A binder for this site on Protein NATD1, from Drosophilinae, faced a mixed chemical problem. It had to cover greasy leucines and aromatic rings while satisfying the charged side chains and exposed backbone beside them, since polar groups buried without partners cost energy. The binder was a nanobody, numbered here sequentially along its chain, as is the target. All structures and binding outcomes were computed, and none was measured in the lab.

Target sequence: MNYALGLGEERSYGTHIVIRHTRDRFYTDINEIRAELQYTIRDGVMTIRSTNVPKELGGHGIGKLLAKAALDYALLNGQFIVIKCRFVQYYIDKYEPQYAEYILK

Starting nanobody: QVQLQESGGGLVQSGGSLRLSCAASRNFSFGVTAGWYRQAPGNQRELVASIMRNGNTKYVDSVKGRFTISRDIAENTVYLQMNSLNPEDTAVYYCKGTTFRGGDLVAYWGKGTQVTVSS

At the outset, the nanobody's CDR2 loop lay where a target helix ends, around Leu76 and Gly78. CDR1 met the target's Leu75 and Tyr102, while CDR3 reached from its Lys68 to its Glu101. Each variant was built on the running best, initially this design.

## Variant 1: positions 32 and 50

Computationally, the binder carrying V32I + S50G bound comparably to the running best, which stayed in place. In CDR1, Val32 had packed against the target's Leu75, whereas the larger isoleucine only grazed Leu75 and Leu76. In CDR2, glycine gave up Ser50's marginal contact with target Phe80.

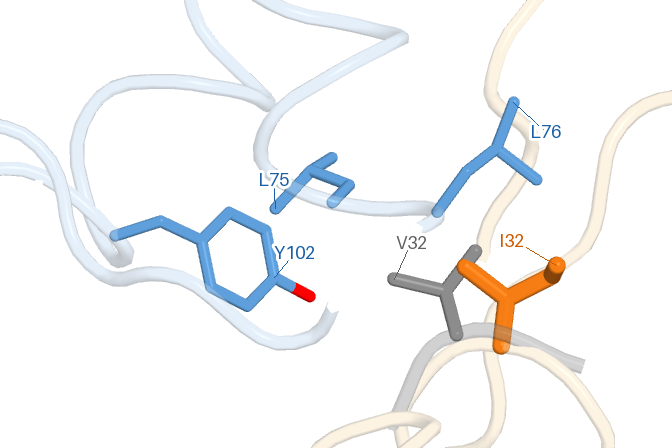
V32I near target Leu75, Leu76 and Tyr102, with the old side chain gray, the new one orange and target residues blue. In every panel, a dashed line is a polar contact in that particular model; the description keeps to bonds found in a majority of the models.

## Variant 2: positions 58 and 105

K58R + L105P was predicted to be strongly unfavorable for binding, and no reliable pose emerged. Lys58 in CDR2 had rested on target Phe80 and hydrogen-bonded to the Glu101 backbone. Leu105 in CDR3 had nestled against target Leu75, Gln98 and Tyr99. Proline, shorter and backbone-constraining, may have been unable to replace it.

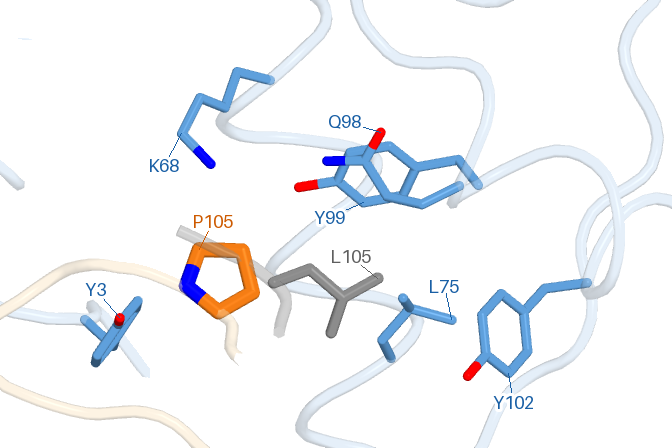
L105P laid onto the earlier pose, near target Leu75, Gln98 and Tyr99.

## Variant 3: positions 100 and 103

When F100W + G103D was introduced, predicted binding weakened sharply, leaving no trustworthy pose. In CDR3, Phe100 had covered target Tyr3, Asp72 and Leu76, and Gly103's backbone had hydrogen-bonded to target Tyr3 and Lys68. Either added side-chain bulk could have disturbed this close approach.

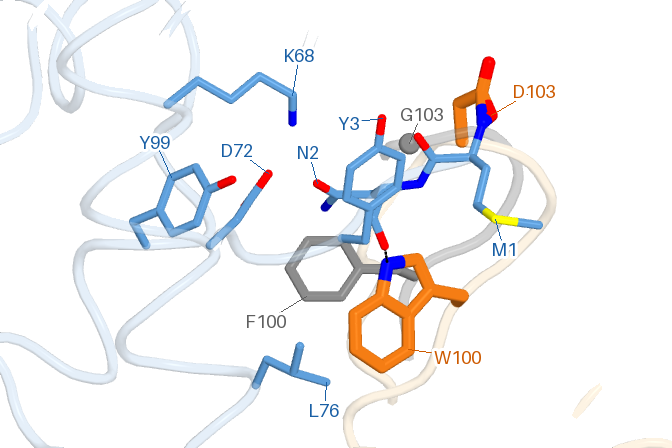
F100W + G103D near target Tyr3, Lys68, Asp72 and Leu76.

## Variant 4: positions 53 and 56

For R53Y + N56D, the model expected binding to fall steeply and could not place the binder confidently. In CDR2, Arg53 and Asn56 had hydrogen-bonded to the backbone of target Leu76 and Gly78, respectively. A helix's final turn exposes carbonyl oxygens, which need donors, so negatively charged aspartate was plausibly a poor partner.

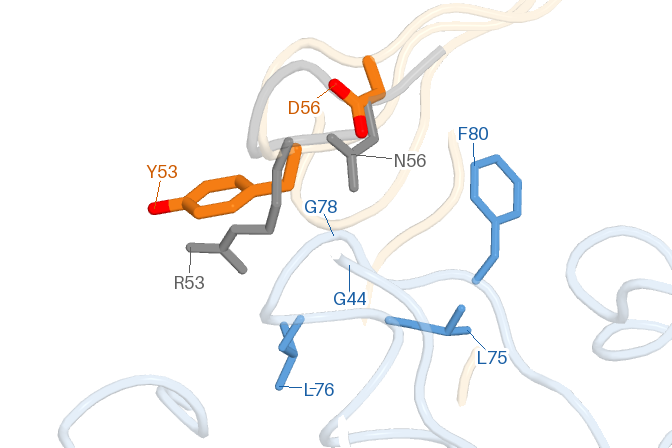
R53Y + N56D near target Leu76, Gly78 and Phe80.

## Variant 5: positions 102 and 105

In the calculation, the binder carrying G102F + L105I bound far less favorably than the running best, without a dependable pose. CDR3's Gly102 had only brushed target Met1 and Tyr3. Phenylalanine might have restricted the loop, or isoleucine's earlier branching might have spoiled Leu105's fit against target Leu75.

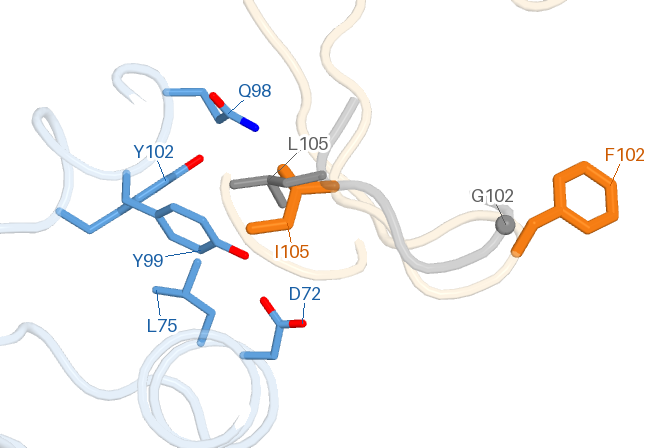
G102F + L105I near target Leu75, Gln98 and Tyr99.

## Variant 6: positions 34 and 57

A34G + T57Y was computed to be favorable for binding and became the running best. Position 34 in CDR1 made no lasting target contact either way, and CDR2's Tyr57 merely skimmed target Phe80, as threonine had. Binder Arg53 stopped packing on target Leu76. These contacts did not explain the gain.

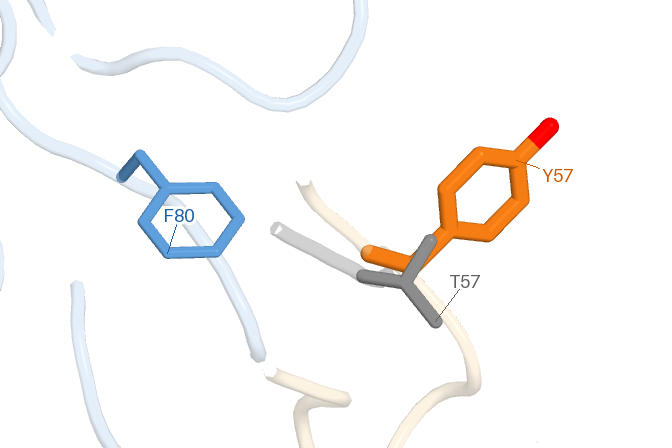
T57Y near target Phe80.

## Variant 7: positions 98 and 105

With T98S + L105I introduced, modelled binding weakened greatly. CDR3's Ser98 kept threonine's hydrogen bond to target Tyr102, although binder Thr33 lost its own. Ile105 retained target Tyr99 but let go of Leu75 and Gln98, suggesting that shape mattered even between isomers.

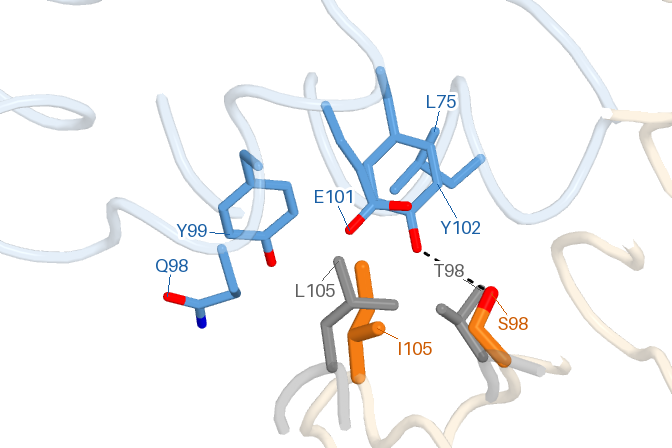
T98S + L105I near target Leu75, Gln98, Tyr99 and Tyr102.

## Variant 8: positions 50 and 103

For S50G + G103I, the model expected binding to fall. Gly50 again lost touch with target Phe80. Ile103 kept the backbone bond to target Lys68 and added packing there. Binder Arg53 regained target Leu76, but binder Phe100 lost target Leu75. Since S50G had appeared in a neutral pair, isoleucine was the likelier cause.

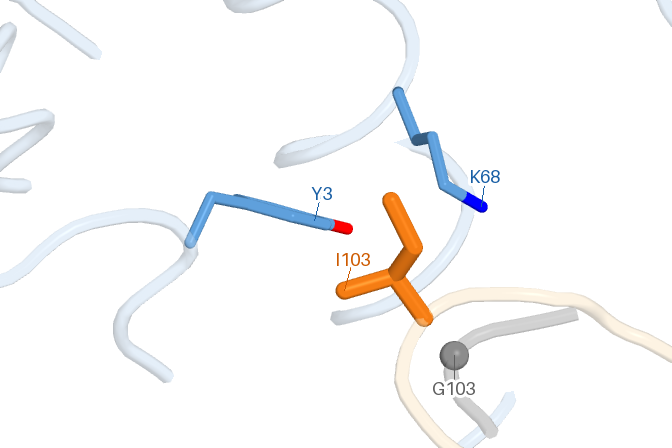
G103I near target Tyr3 and Lys68.

## Variant 9: positions 50 and 58

Computationally, the binder carrying S50W + K58F matched the running best and did not replace it. Trp50 packed against target Phe80 and Tyr102 and hydrogen-bonded to the Glu101 backbone. Phe58 lost lysine's contacts, and binder Met52 left Phe80. Tryptophan, offering both a ring and a donor, apparently took over lysine's job.

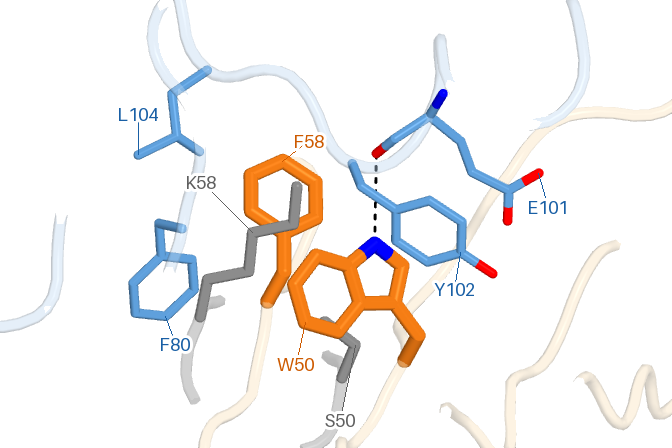
S50W + K58F near target Phe80, Glu101 and Tyr102.

## Variant 10: positions 53 and 54

R53N + N54S was predicted to favor binding and was carried forward. Where Arg53 had only grazed target Leu76, Asn53 hydrogen-bonded to the backbone of target Leu75 and Gly78. Ser54 still packed on Gly78 and bonded to its backbone, whereas Asn54 had bonded to that of target Asn77. Short polar side chains seemed to suit this helix end.

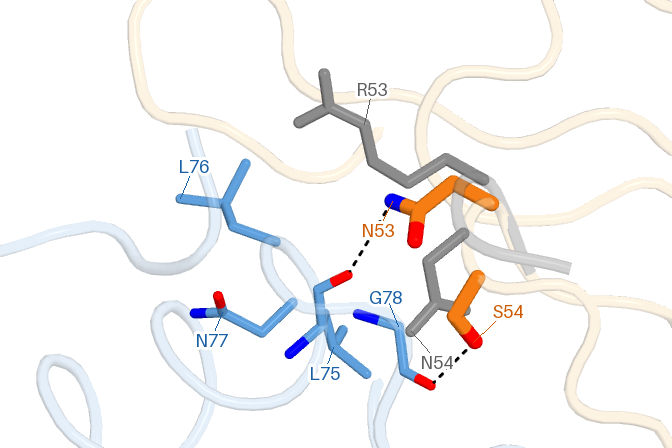
R53N + N54S near target Leu75, Asn77 and Gly78.

## Variant 11: positions 53 and 57

Introducing N53D + Y57R weakened predicted binding severely, and no credible pose remained. Aspartate resembles asparagine in shape but lacks its amide donor, so it probably could not keep the bonds to the target's Leu75 and Gly78 backbone. Arginine simultaneously replaced Tyr57, which had scarcely met target Phe80.

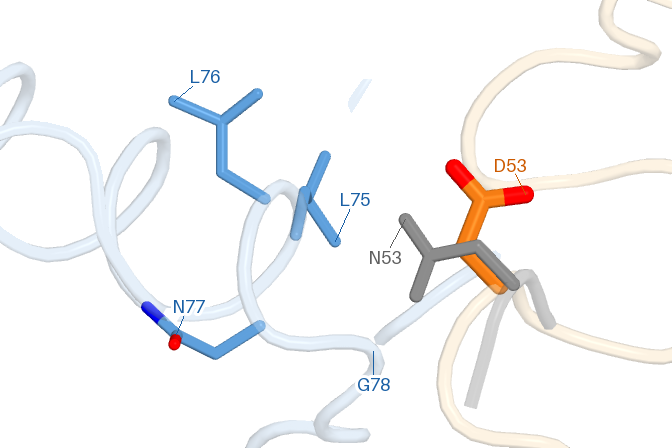
N53D laid onto the earlier pose, near target Leu75 and Gly78.

## Variant 12: positions 52 and 105

For M52Q + L105Q, the model expected binding to drop sharply and found no convincing pose. CDR2's Met52 had spanned target Leu75, Gly78, Gln79, Phe80 and Tyr102, and Leu105 also met Leu75 and Tyr102. Polar amides were probably costly to bury against this largely hydrophobic surface.

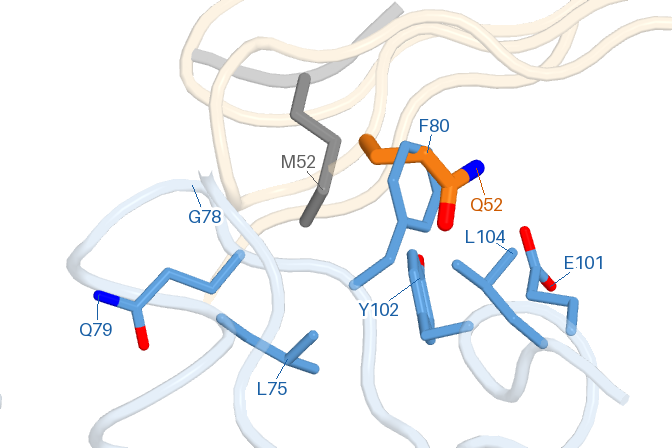
M52Q laid onto the earlier pose, near target Leu75, Phe80 and Tyr102.

## Variant 13: positions 103 and 105

In the prediction, the binder carrying G103A + L105W fared far worse than the running best, with its placement uncertain. Alanine may have hindered the loop shape that presented Gly103's backbone to target Lys68, or tryptophan may have overfilled leucine's space between target Leu75 and Tyr99.

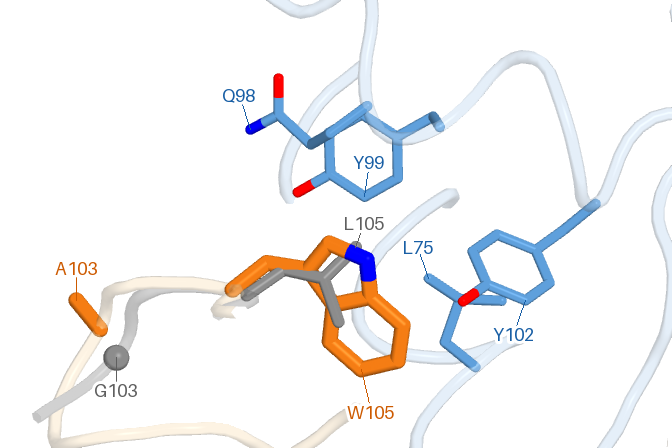
G103A + L105W near target Leu75, Gln98, Tyr99 and Tyr102.

## Variant 14: positions 33 and 53

T33N + N53R was computed to be highly unfavorable and gave no reliable pose. CDR1's Thr33 had both packed against and hydrogen-bonded to target Tyr102, and asparagine may have fitted less well. Arginine had been tolerated at 53 earlier, but restoring it removed the amide that bonded to the target's backbone.

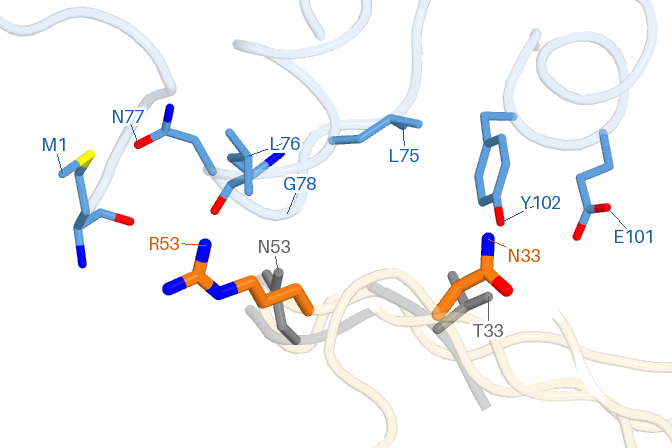
T33N + N53R laid onto the earlier pose, near target Leu75, Gly78 and Tyr102.

## Variant 15: positions 53 and 100

Once N53Y + F100W was introduced, modelled binding weakened markedly. Tyr53 lost asparagine's backbone bonds and found no steady partner. Trp100 kept target Asp72 and Leu76 but lost Leu75. Binder Lys58 gained target Leu104, yet the hydrogen bonds from binder Thr33 and Gly103 disappeared, suggesting that the larger rings had shifted the interface.

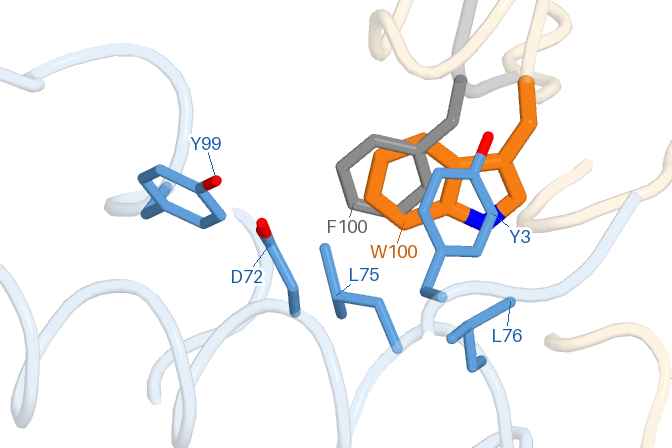
F100W near target Asp72, Leu75 and Leu76.

## Variant 16: positions 33 and 98

For T33S + T98S, the model expected binding to rise, and this variant became the running best. Both serines kept their hydrogen bonds to target Tyr102, and Ser33 still packed against it. The unchanged contacts offered no explanation, though removing two methyl groups may have eased the fit.

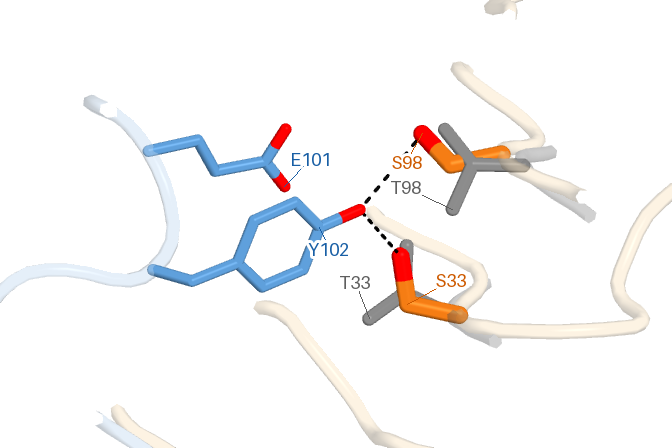
T33S + T98S near target Glu101 and Tyr102.

## Variant 17: positions 32 and 105

Computationally, the binder carrying V32M + L105F bound much less favorably than the running best. Met32 kept target Leu75 but traded valine's contact with Tyr102 for Leu76. Phe105 retained leucine's partners and added target Tyr102. The contacts alone did not account for the loss, although crowding was possible.

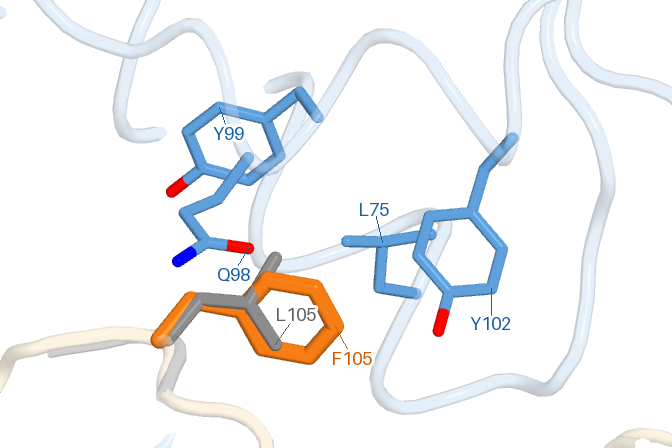
L105F near target Leu75, Gln98, Tyr99 and Tyr102.

## Variant 18: positions 96 and 100

K96H + F100H was predicted to be very unfavorable for binding, with no dependable pose. CDR3's Lys96 had formed a salt bridge with target Glu101, which the shorter, mostly neutral histidine would struggle to keep. Histidine also offered a more polar ring than Phe100 to target Leu75 and Leu76.

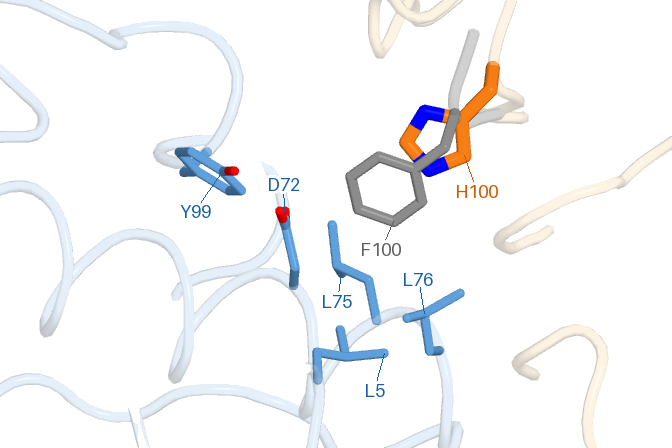
F100H near target Asp72, Leu75 and Leu76.

## Variant 19: positions 58 and 105

With K58Y + L105E introduced, computed binding weakened drastically and the pose became uncertain. Tyrosine may not have reproduced Lys58's bond to the target's Glu101 backbone. Glutamate replaced a leucine that had packed against target Leu75 and Tyr99, where a charge would probably be costly to bury.

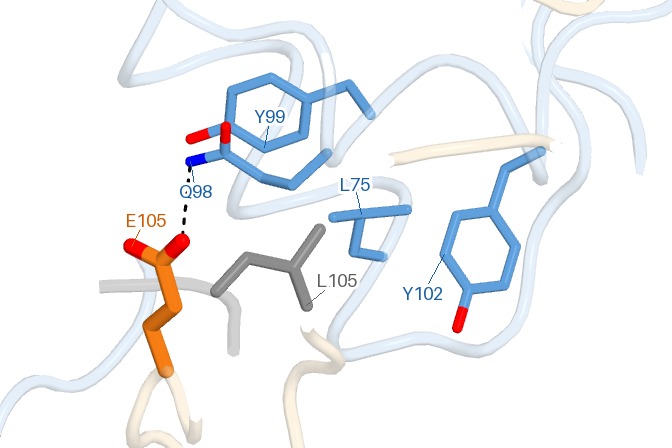
L105E near target Leu75, Gln98, Tyr99 and Tyr102.

## What the target asked of a binder

The best design was variant 16, which combined A34G + T57Y, R53N + N54S and T33S + T98S. It had a confidently modelled interface and was predicted to bind far better than the start.

Final nanobody: QVQLQESGGGLVQSGGSLRLSCAASRNFSFGVSGGWYRQAPGNQRELVASIMNSGNYKYVDSVKGRFTISRDIAENTVYLQMNSLNPEDTAVYYCKGSTFRGGDLVAYWGKGTQVTVSS

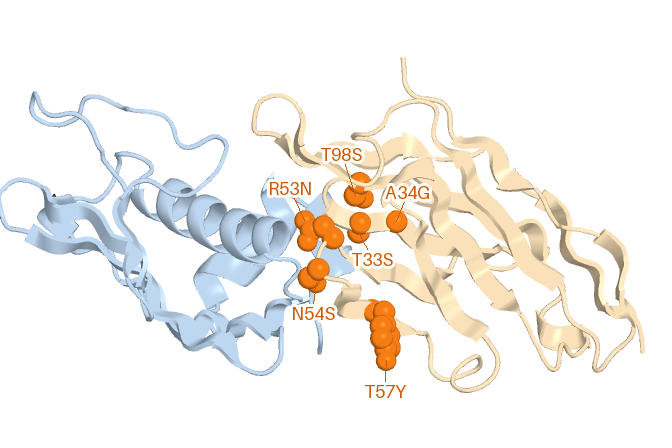
The final complex, with the target pale blue, the binder pale orange and side chains differing from the start as orange spheres.

Because changes came in pairs, individual contributions remained inferences. The predictions favored a hydrophobic core of binder Val32, Met52, Phe100 and Leu105 around target Leu75. Around that core, they favored short hydrogen-bonding side chains: binder Asn53, Ser54 and Asn56 for the target backbone at the helix end, and binder Ser33 and Ser98 for target Tyr102.

Target Glu101 was held by binder Lys96, Tyr37 and Lys58, although Trp50 with Phe58 was a comparable alternative for its backbone. Glycine remained the preferred residue at binder position 103, beside target Lys68.

The predictions argued against aspartate or tyrosine at the helix end, polar residues in the core, larger rings at binder position 100 and any side chain at 103. Above all, they favored keeping binder Leu105, since every variant that replaced it fared far worse.